Q: The target is a DUF1330 domain-containing protein from Roseobacteraceae.

Target sequence: MTAFVIFQEDIHDPIAFETYKNMSPASIKKYGGQFVVRGGQIDVLEGDFAHERVVVIAFPDRSAAHGWYNSVDYAEAKDLRKSISSGAAIVVATLS

Starting nanobody, numbered sequentially along its chain: EVQLVESGGGLVQAGGSLRLSCVASGITLGRWRNAWYRQPPGNERDWVATIGKRRISYADSVKGRFTVSRDNAKNTLYLQMNSLEPEDTATYYCWDYSVDIWGQGTLVTVSS

A: All structures and outcomes here are computed predictions, not measurements.

Q: What does K53R in the binder's CDR2 do?

A: It ranks about the same, so Lys53 stays. Both lysine and arginine hydrogen-bond to target Glu52 through their backbone, which probably explains why exchanging these side chains matters so little.

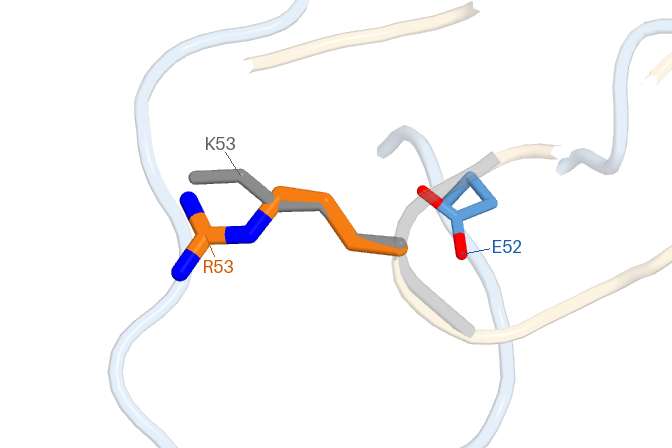
K53R beside target Glu52, with the old side chain gray, the new one orange and target residues blue. Only one of the repeated predictions is pictured each time, with dashes for its possible hydrogen bonds; the text counts only contacts that most of the models share.

Q: What about D100K, in CDR3?

A: It is a predicted gain and becomes the best design so far. Binder Asp100 has no steady contact, whereas Lys100 rests against target Glu18. A positive charge plausibly suits that acidic neighbor better than a negative one. Elsewhere, binder Trp32 meets target Gln41, and binder Arg54 gains a hydrogen bond to the backbone of target His51.

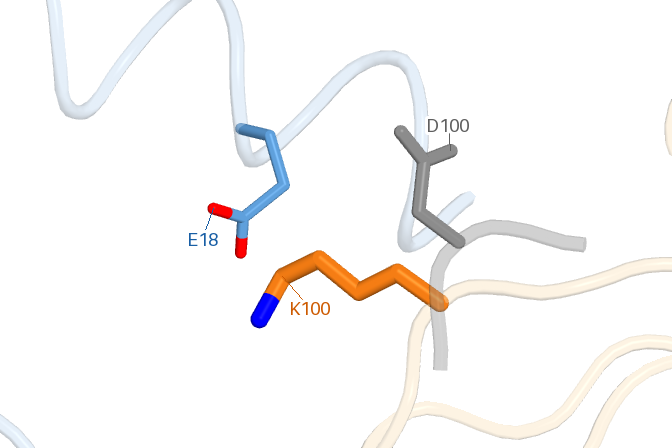
D100K near target Glu18, with the old binder laid onto the new pose.

Q: How does Y97D, in the same loop, fare?

A: It ranks higher and is carried forward. Binder Tyr97 only grazes target Glu18 and Lys21, while Asp97 sits against target Pro14. This brings like charges together at Glu18, but binder Lys100 now forms a salt bridge with that glutamate, which may be part of the benefit. The new contacts of binder Trp32 and Arg54 disappear, and binder Tyr37 leaves Pro14.

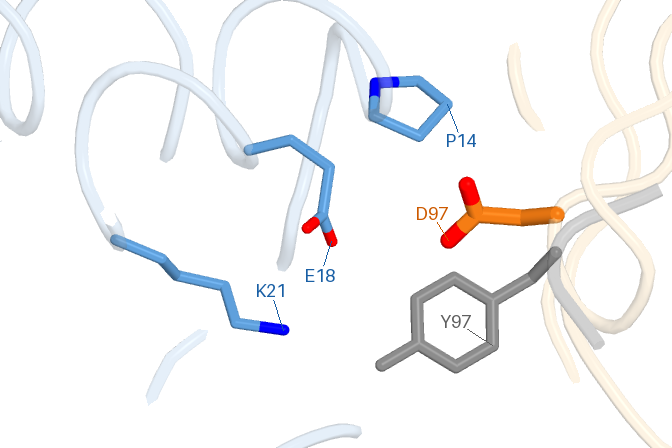
Y97D with target Pro14, Glu18 and Lys21.

Q: What happens with T50N+R54K+R55Y+S57D, all in CDR2?

A: This is a large predicted loss, and the variant is dropped. It has no reliable modelled pose, so its contacts are unknown. Before the change, binder Thr50 and Ser57 engage target His12, binder Arg54 hydrogen-bonds to the backbone of target Ile42, and binder Arg55 forms a salt bridge with target Asp10. No single mutation can be blamed.

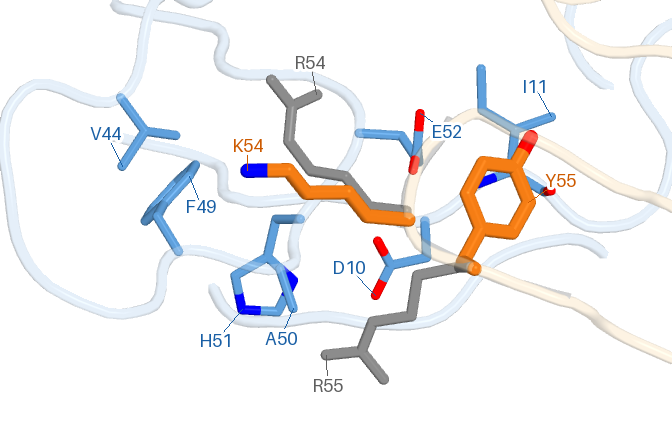
R55Y and R54K laid onto the earlier design's pose, near target Asp10, Ala50 and Glu52.

Q: And D97F in CDR3?

A: It is strongly disfavored by the calculation, so the binder keeps Asp97. A bulky, uncharged ring replaces the small carboxylate beside target Pro14. The complex cannot be modelled with confidence, leaving no contacts to explain the size of the drop.

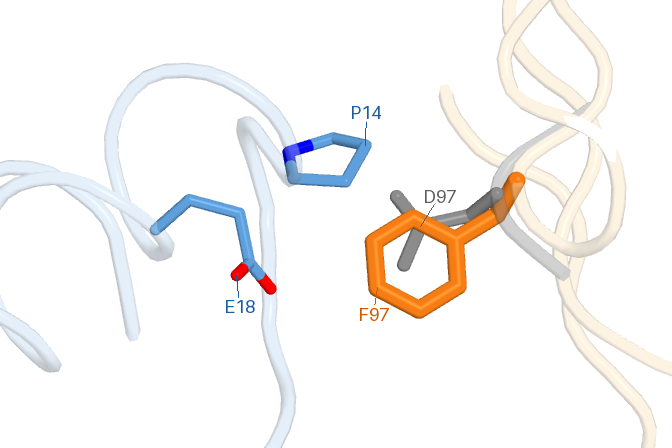
D97F with target Pro14 and Glu18.

Q: What comes of R33F in CDR1?

A: It is predicted to be harmless but no improvement, and Arg33 stays. Both binder side chains lie against target Ile11, and phenylalanine also reaches target Glu52. The Ile11 contact seems to need only a hydrocarbon surface, which either the ring or arginine's stalk can supply.

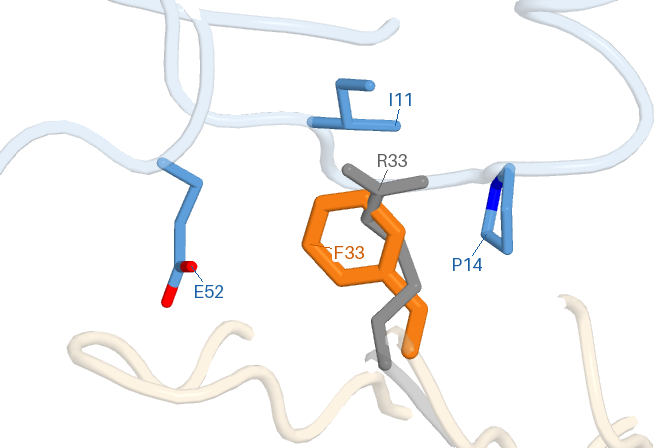
R33F with target Ile11, Pro14 and Glu52.

Q: How about R33I+R54Y+W95I+K100R, spanning all three loops?

A: It underperforms in silico and is set aside. Binder Ile33 and Ile95 preserve contacts with target Ile11 and Ile15, respectively, and binder Arg100 keeps the salt bridge to target Glu18 while reaching Ile15. Binder Tyr54 touches target His51 but loses arginine's hold on target Ile42, and neighboring binder Arg55 loses some packing. Those losses, or the smaller side chain at binder position 95, could contribute.

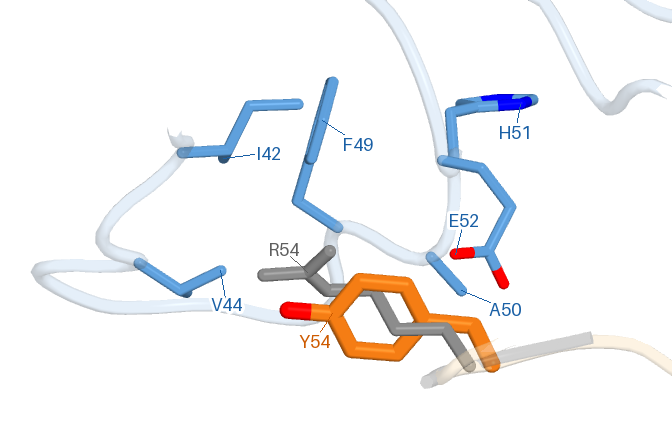
R54Y with target Ile42, Ala50, His51 and Glu52.

Q: What does T50L in CDR2 do?

A: It ranks far lower, so Thr50 remains. The binder's threonine hydrogen-bonds to the backbone of target His12. Leucine touches target His12 and Pro14 but has no hydroxyl to make that bond. Binder Ala35 also loses Pro14, and binder Arg54 and Arg55 shed contacts, suggesting that the extra bulk disturbs a close fit.

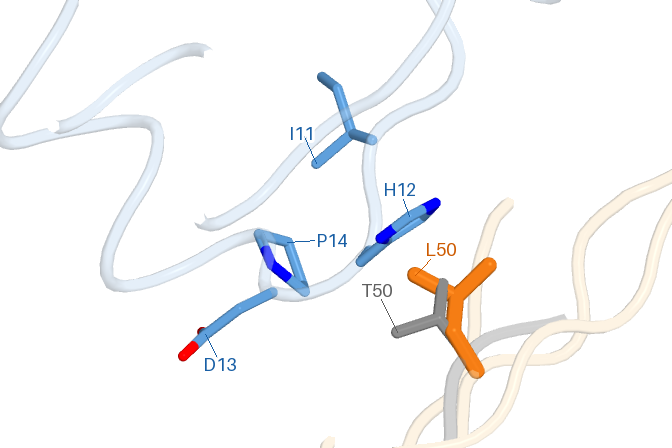
T50L beside the target stretch from Ile11 to Pro14.

Q: And G52A+R54N+S57N+D97I, in CDR2 and CDR3?

A: The combination is predicted to be harmful and is not kept. Binder Ala52 meets target Glu52 more fully than glycine does, and binder Asn57 adds a hydrogen bond to target His12. However, binder Asn54 and Ile97 only skim the target. The backbone bonds from binder Lys53 and Arg55 to Glu52 vanish, as does the salt bridge from binder Lys100. These losses apparently outweigh the additions.

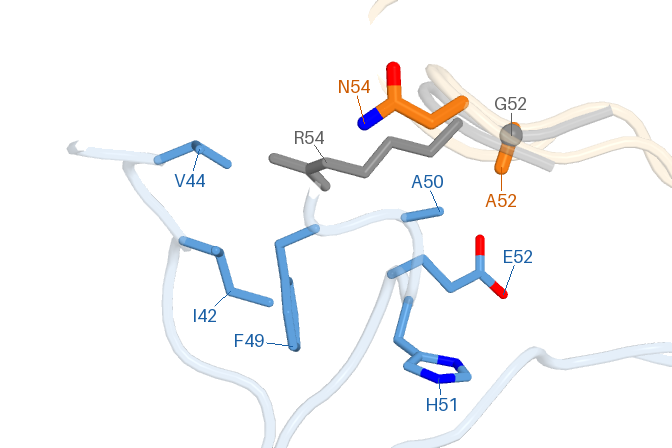
R54N and G52A near target Ile42, Phe49, Ala50 and Glu52.

Q: What is the result of R55Q in CDR2?

A: The ranking is essentially unchanged, and the binder retains Arg55. Glutamine gives up the salt bridge to target Asp10 and the contacts with target Ala50. It still lies against target Asp10 and Glu52 and keeps its backbone bond to the latter, so a positive charge appears dispensable here.

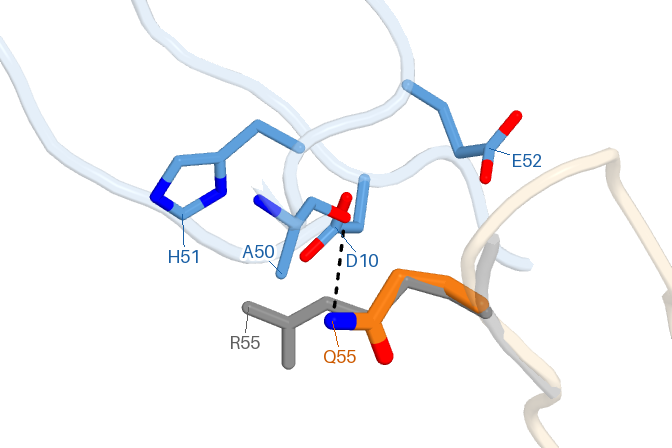
R55Q with target Asp10, Ala50, His51 and Glu52.

Q: How does T50E+G52R+R54K+S57K fare in that loop?

A: It underperforms badly in silico and is discarded. No trustworthy pose emerges. Long, charged side chains replace binder Thr50 and Ser57 beside target His12, and binder Gly52 beside target Glu52. Crowding is a plausible cause, though it cannot be separated from the replacement of binder Arg54.

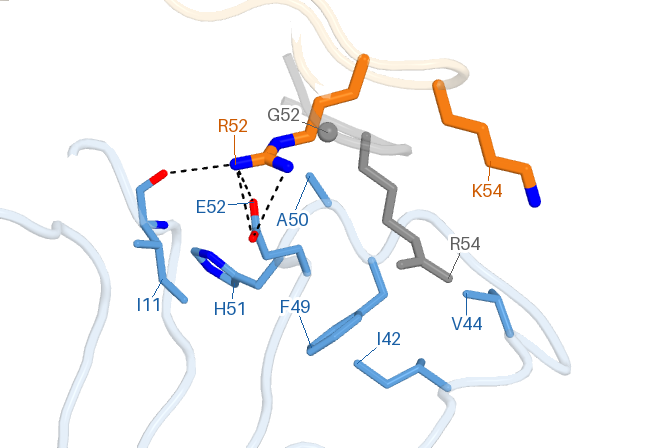
R54K and G52R with target Ile11, Ile42, Ala50 and Glu52.

Q: What about R54P alone?

A: It ranks lower, and Arg54 stays. The binder's proline touches target Ala50 but loses target Ile42 and Glu52. Flanking binder Lys53 and Arg55 also lose their backbone bonds to Glu52, although binder Arg33 gains a salt bridge to it. Proline restricts the backbone and lacks an amide hydrogen, so it probably disrupts this loop's hydrogen-bonding arrangement.

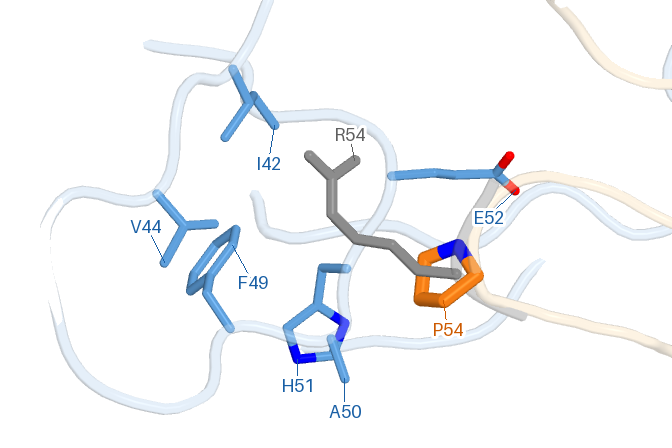
R54P near target Ile42, Ala50 and Glu52.

Q: And S57G, further along CDR2?

A: The calculation disfavors it, so it is not adopted. Binder Ser57 rests against target His12, while glycine makes no lasting contact. Removing the side chain likely costs a small supporting surface and may also loosen the backbone.

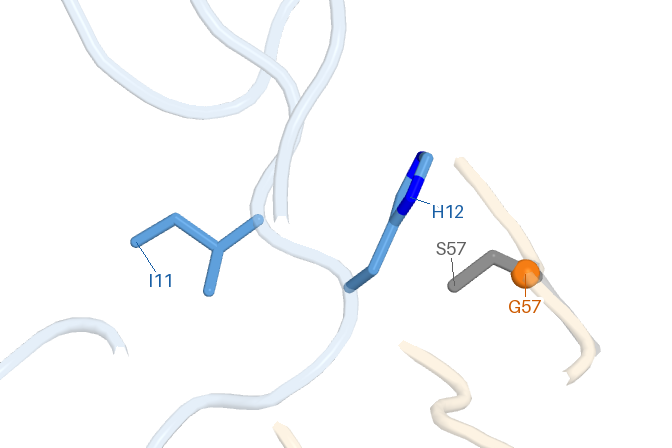
S57G with target Ile11 and His12.

Q: What does D97N do in CDR3?

A: It is a predicted loss, leaving binder Asp97 in place. Asparagine preserves the contact with target Pro14 and removes the like-charge pairing with target Glu18, which might be expected to help. The contacts do not explain this result.

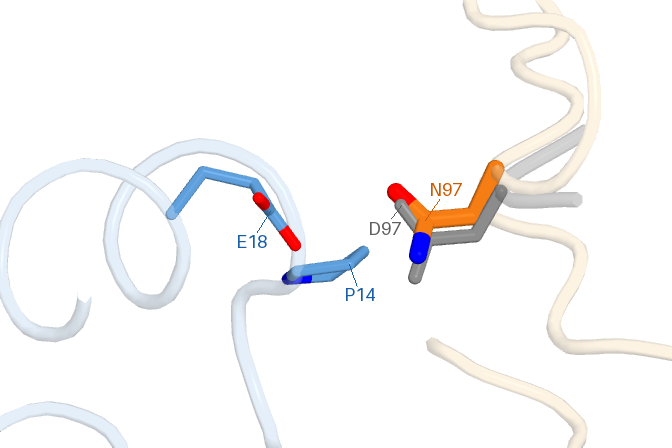
D97N with target Pro14 and Glu18.

Q: What happens with N34Q+K53R+R55Y+S57A, in CDR1 and CDR2?

A: It is favored by the calculation and becomes the best design so far. Binder Tyr55 trades arginine's salt bridge and hydrogen bonds for a bond to the backbone of target Ile11, and lies against target Asp10, Ile11 and Glu52. Binder Arg53 adds packing against Glu52, binder Ala57 still touches target His12, and binder position 34 remains without steady contact. Binder Trp95 gains target Pro14, while binder Arg54 loses packing against target Ala50 and Glu52. Tyrosine's broad ring may suit this strand, but no variant isolates its effect.

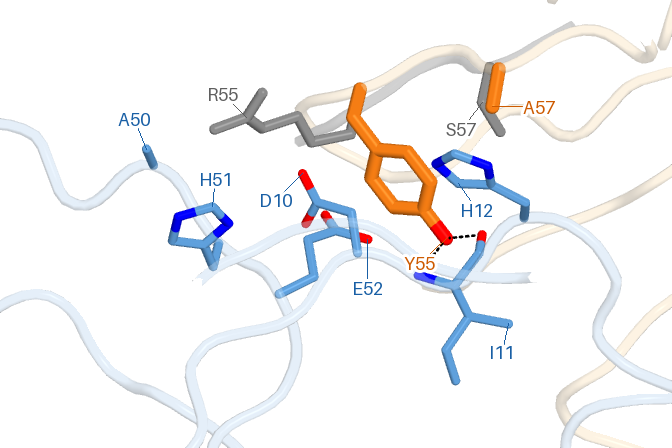
R55Y and S57A with target Asp10, Ile11, His12 and Glu52.

Q: How does D97M fare on that design?

A: It is predicted to be very harmful, and Asp97 is retained. Methionine keeps the contact with target Pro14 and extends to target Ile11, which binder Arg33 no longer touches. The longer chain may displace that arginine, though this alone would not explain the wider preference for aspartate.

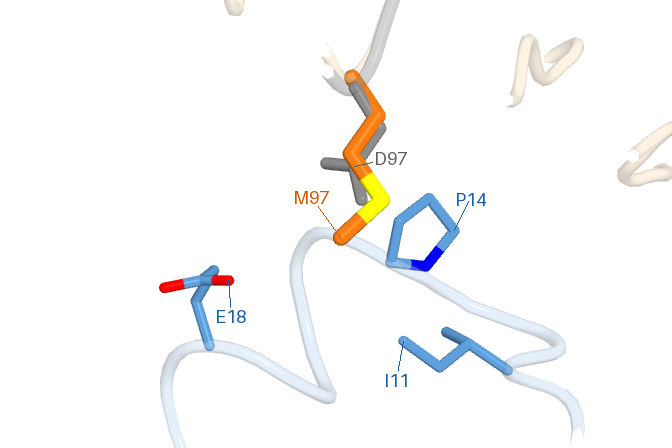
D97M with target Ile11, Pro14 and Glu18.

Q: And A35L+Y55A+A57I+W95Y, across the three loops?

A: It ranks far lower and is dropped. Binder Leu35 and Ile57 keep the contacts with target Pro14 and His12, respectively, but binder Ala55 loses all of tyrosine's. Binder Tyr95 holds target Ile15 without reaching Pro14. Although binder Trp32 and Arg54 gain packing, binder Tyr37 loses its bond to the Ile15 backbone and binder Lys100 its salt bridge. Enlarging small residues while shrinking large ones may unsettle the whole face.

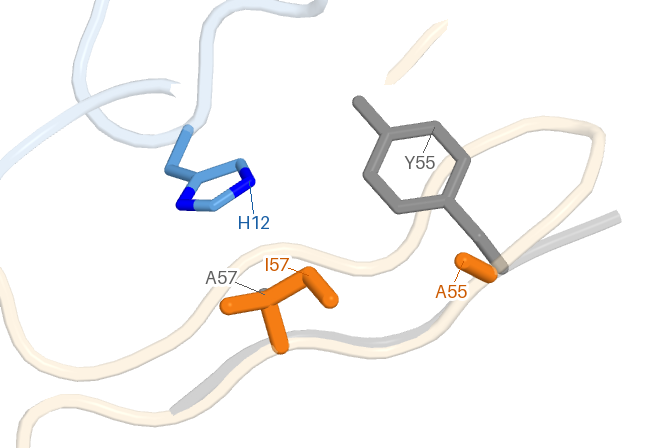
Y55A and A57I near target His12, with the old binder laid onto the new pose.

Q: What about T50N by itself, in CDR2?

A: It brings a large predicted loss, so the binder keeps Thr50. Asparagine retains the hydrogen bond to the backbone of target His12 and adds one to that of target Ile11. Yet binder Arg33 loses Ile11, and binder Trp95 loses target Pro14. As with leucine, nearby packing suffers, suggesting that threonine's compact shape matters beyond its ability to hydrogen-bond.

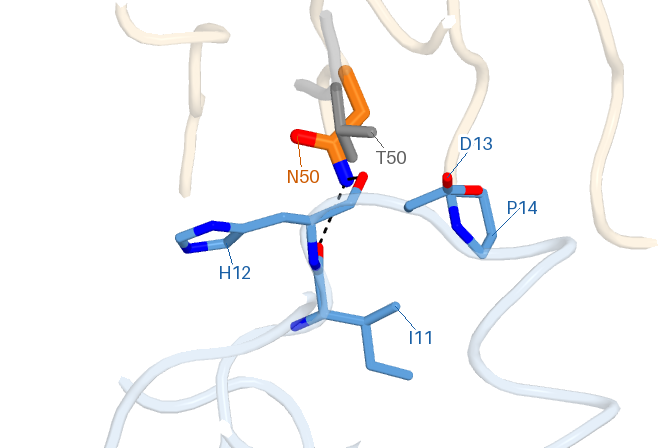
T50N beside target Ile11, His12, Asp13 and Pro14.

Q: What comes of D97R in CDR3?

A: It underperforms in silico and is not kept. Despite its opposite charge to target Glu18, binder Arg97 finds no steady partner and gives up target Pro14. Binder Lys100 also loses its salt bridge to Glu18, perhaps because the added positive charge shifts the loop.

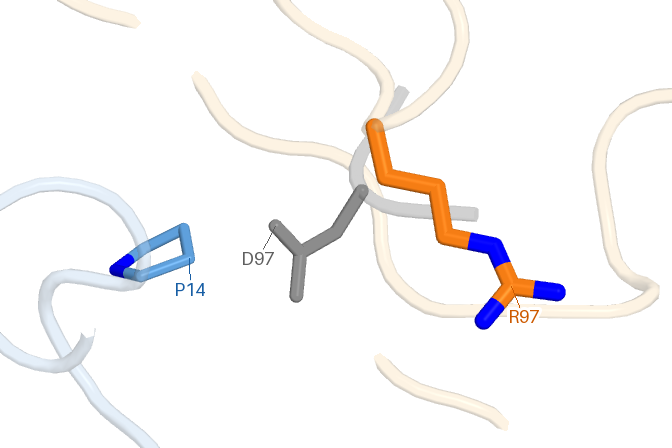
D97R with target Pro14.

Q: Which design ranks highest overall?

A: The one carrying N34Q+K53R+R55Y+S57A+Y97D+D100K. It ranks far higher than the start, and its interface is predicted with confidence.

Final sequence: EVQLVESGGGLVQAGGSLRLSCVASGITLGRWRQAWYRQPPGNERDWVATIGRRYIAYADSVKGRFTVSRDNAKNTLYLQMNSLEPEDTATYYCWDDSVKIWGQGTLVTVSS

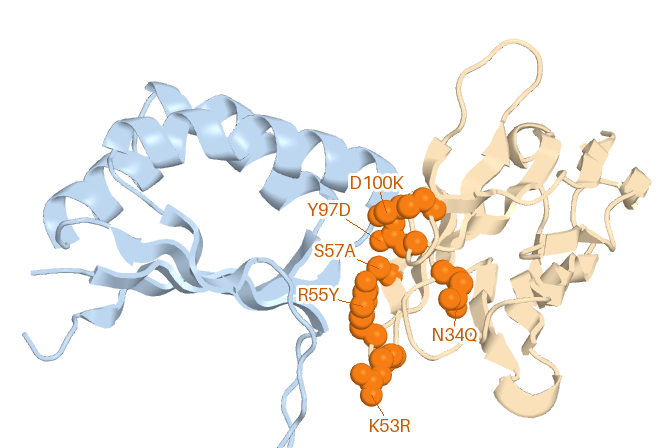
The whole final complex, with the target pale blue, the binder pale orange and side chains that differ from the start as orange spheres.

Q: What does this target want from a binder?

A: The predictions favor a close fit along the target from Asp10 to Ile15. In the binder's framework, Tyr37 hydrogen-bonds to target Asp13 and the Ile15 backbone, Trp47 bonds to the target's His12 backbone, and Trp102 covers Ile15, though no variant tests these three. Binder Ala35 and Trp95 supply nonpolar surface against target Pro14, with Trp95 also meeting Ile15. Binder position 33 accepts arginine or phenylalanine against target Ile11.

In the binder's CDR2, the calculation favors compact Thr50 and a backbone able to hydrogen-bond to target Glu52. A small side chain at position 57 suits target His12. Position 55 appears to need reach more than charge, with tyrosine in the top design. In CDR3, the preference is for Lys100 opposite target Glu18, and for Asp97 despite its closeness to that same acid.

The binder changes to avoid, by these predictions, are leucine or asparagine at 50, proline at 54, glycine at 57 and every tested replacement of Asp97. An added contact or hydrogen bond tends not to be favored when it costs the packing around it.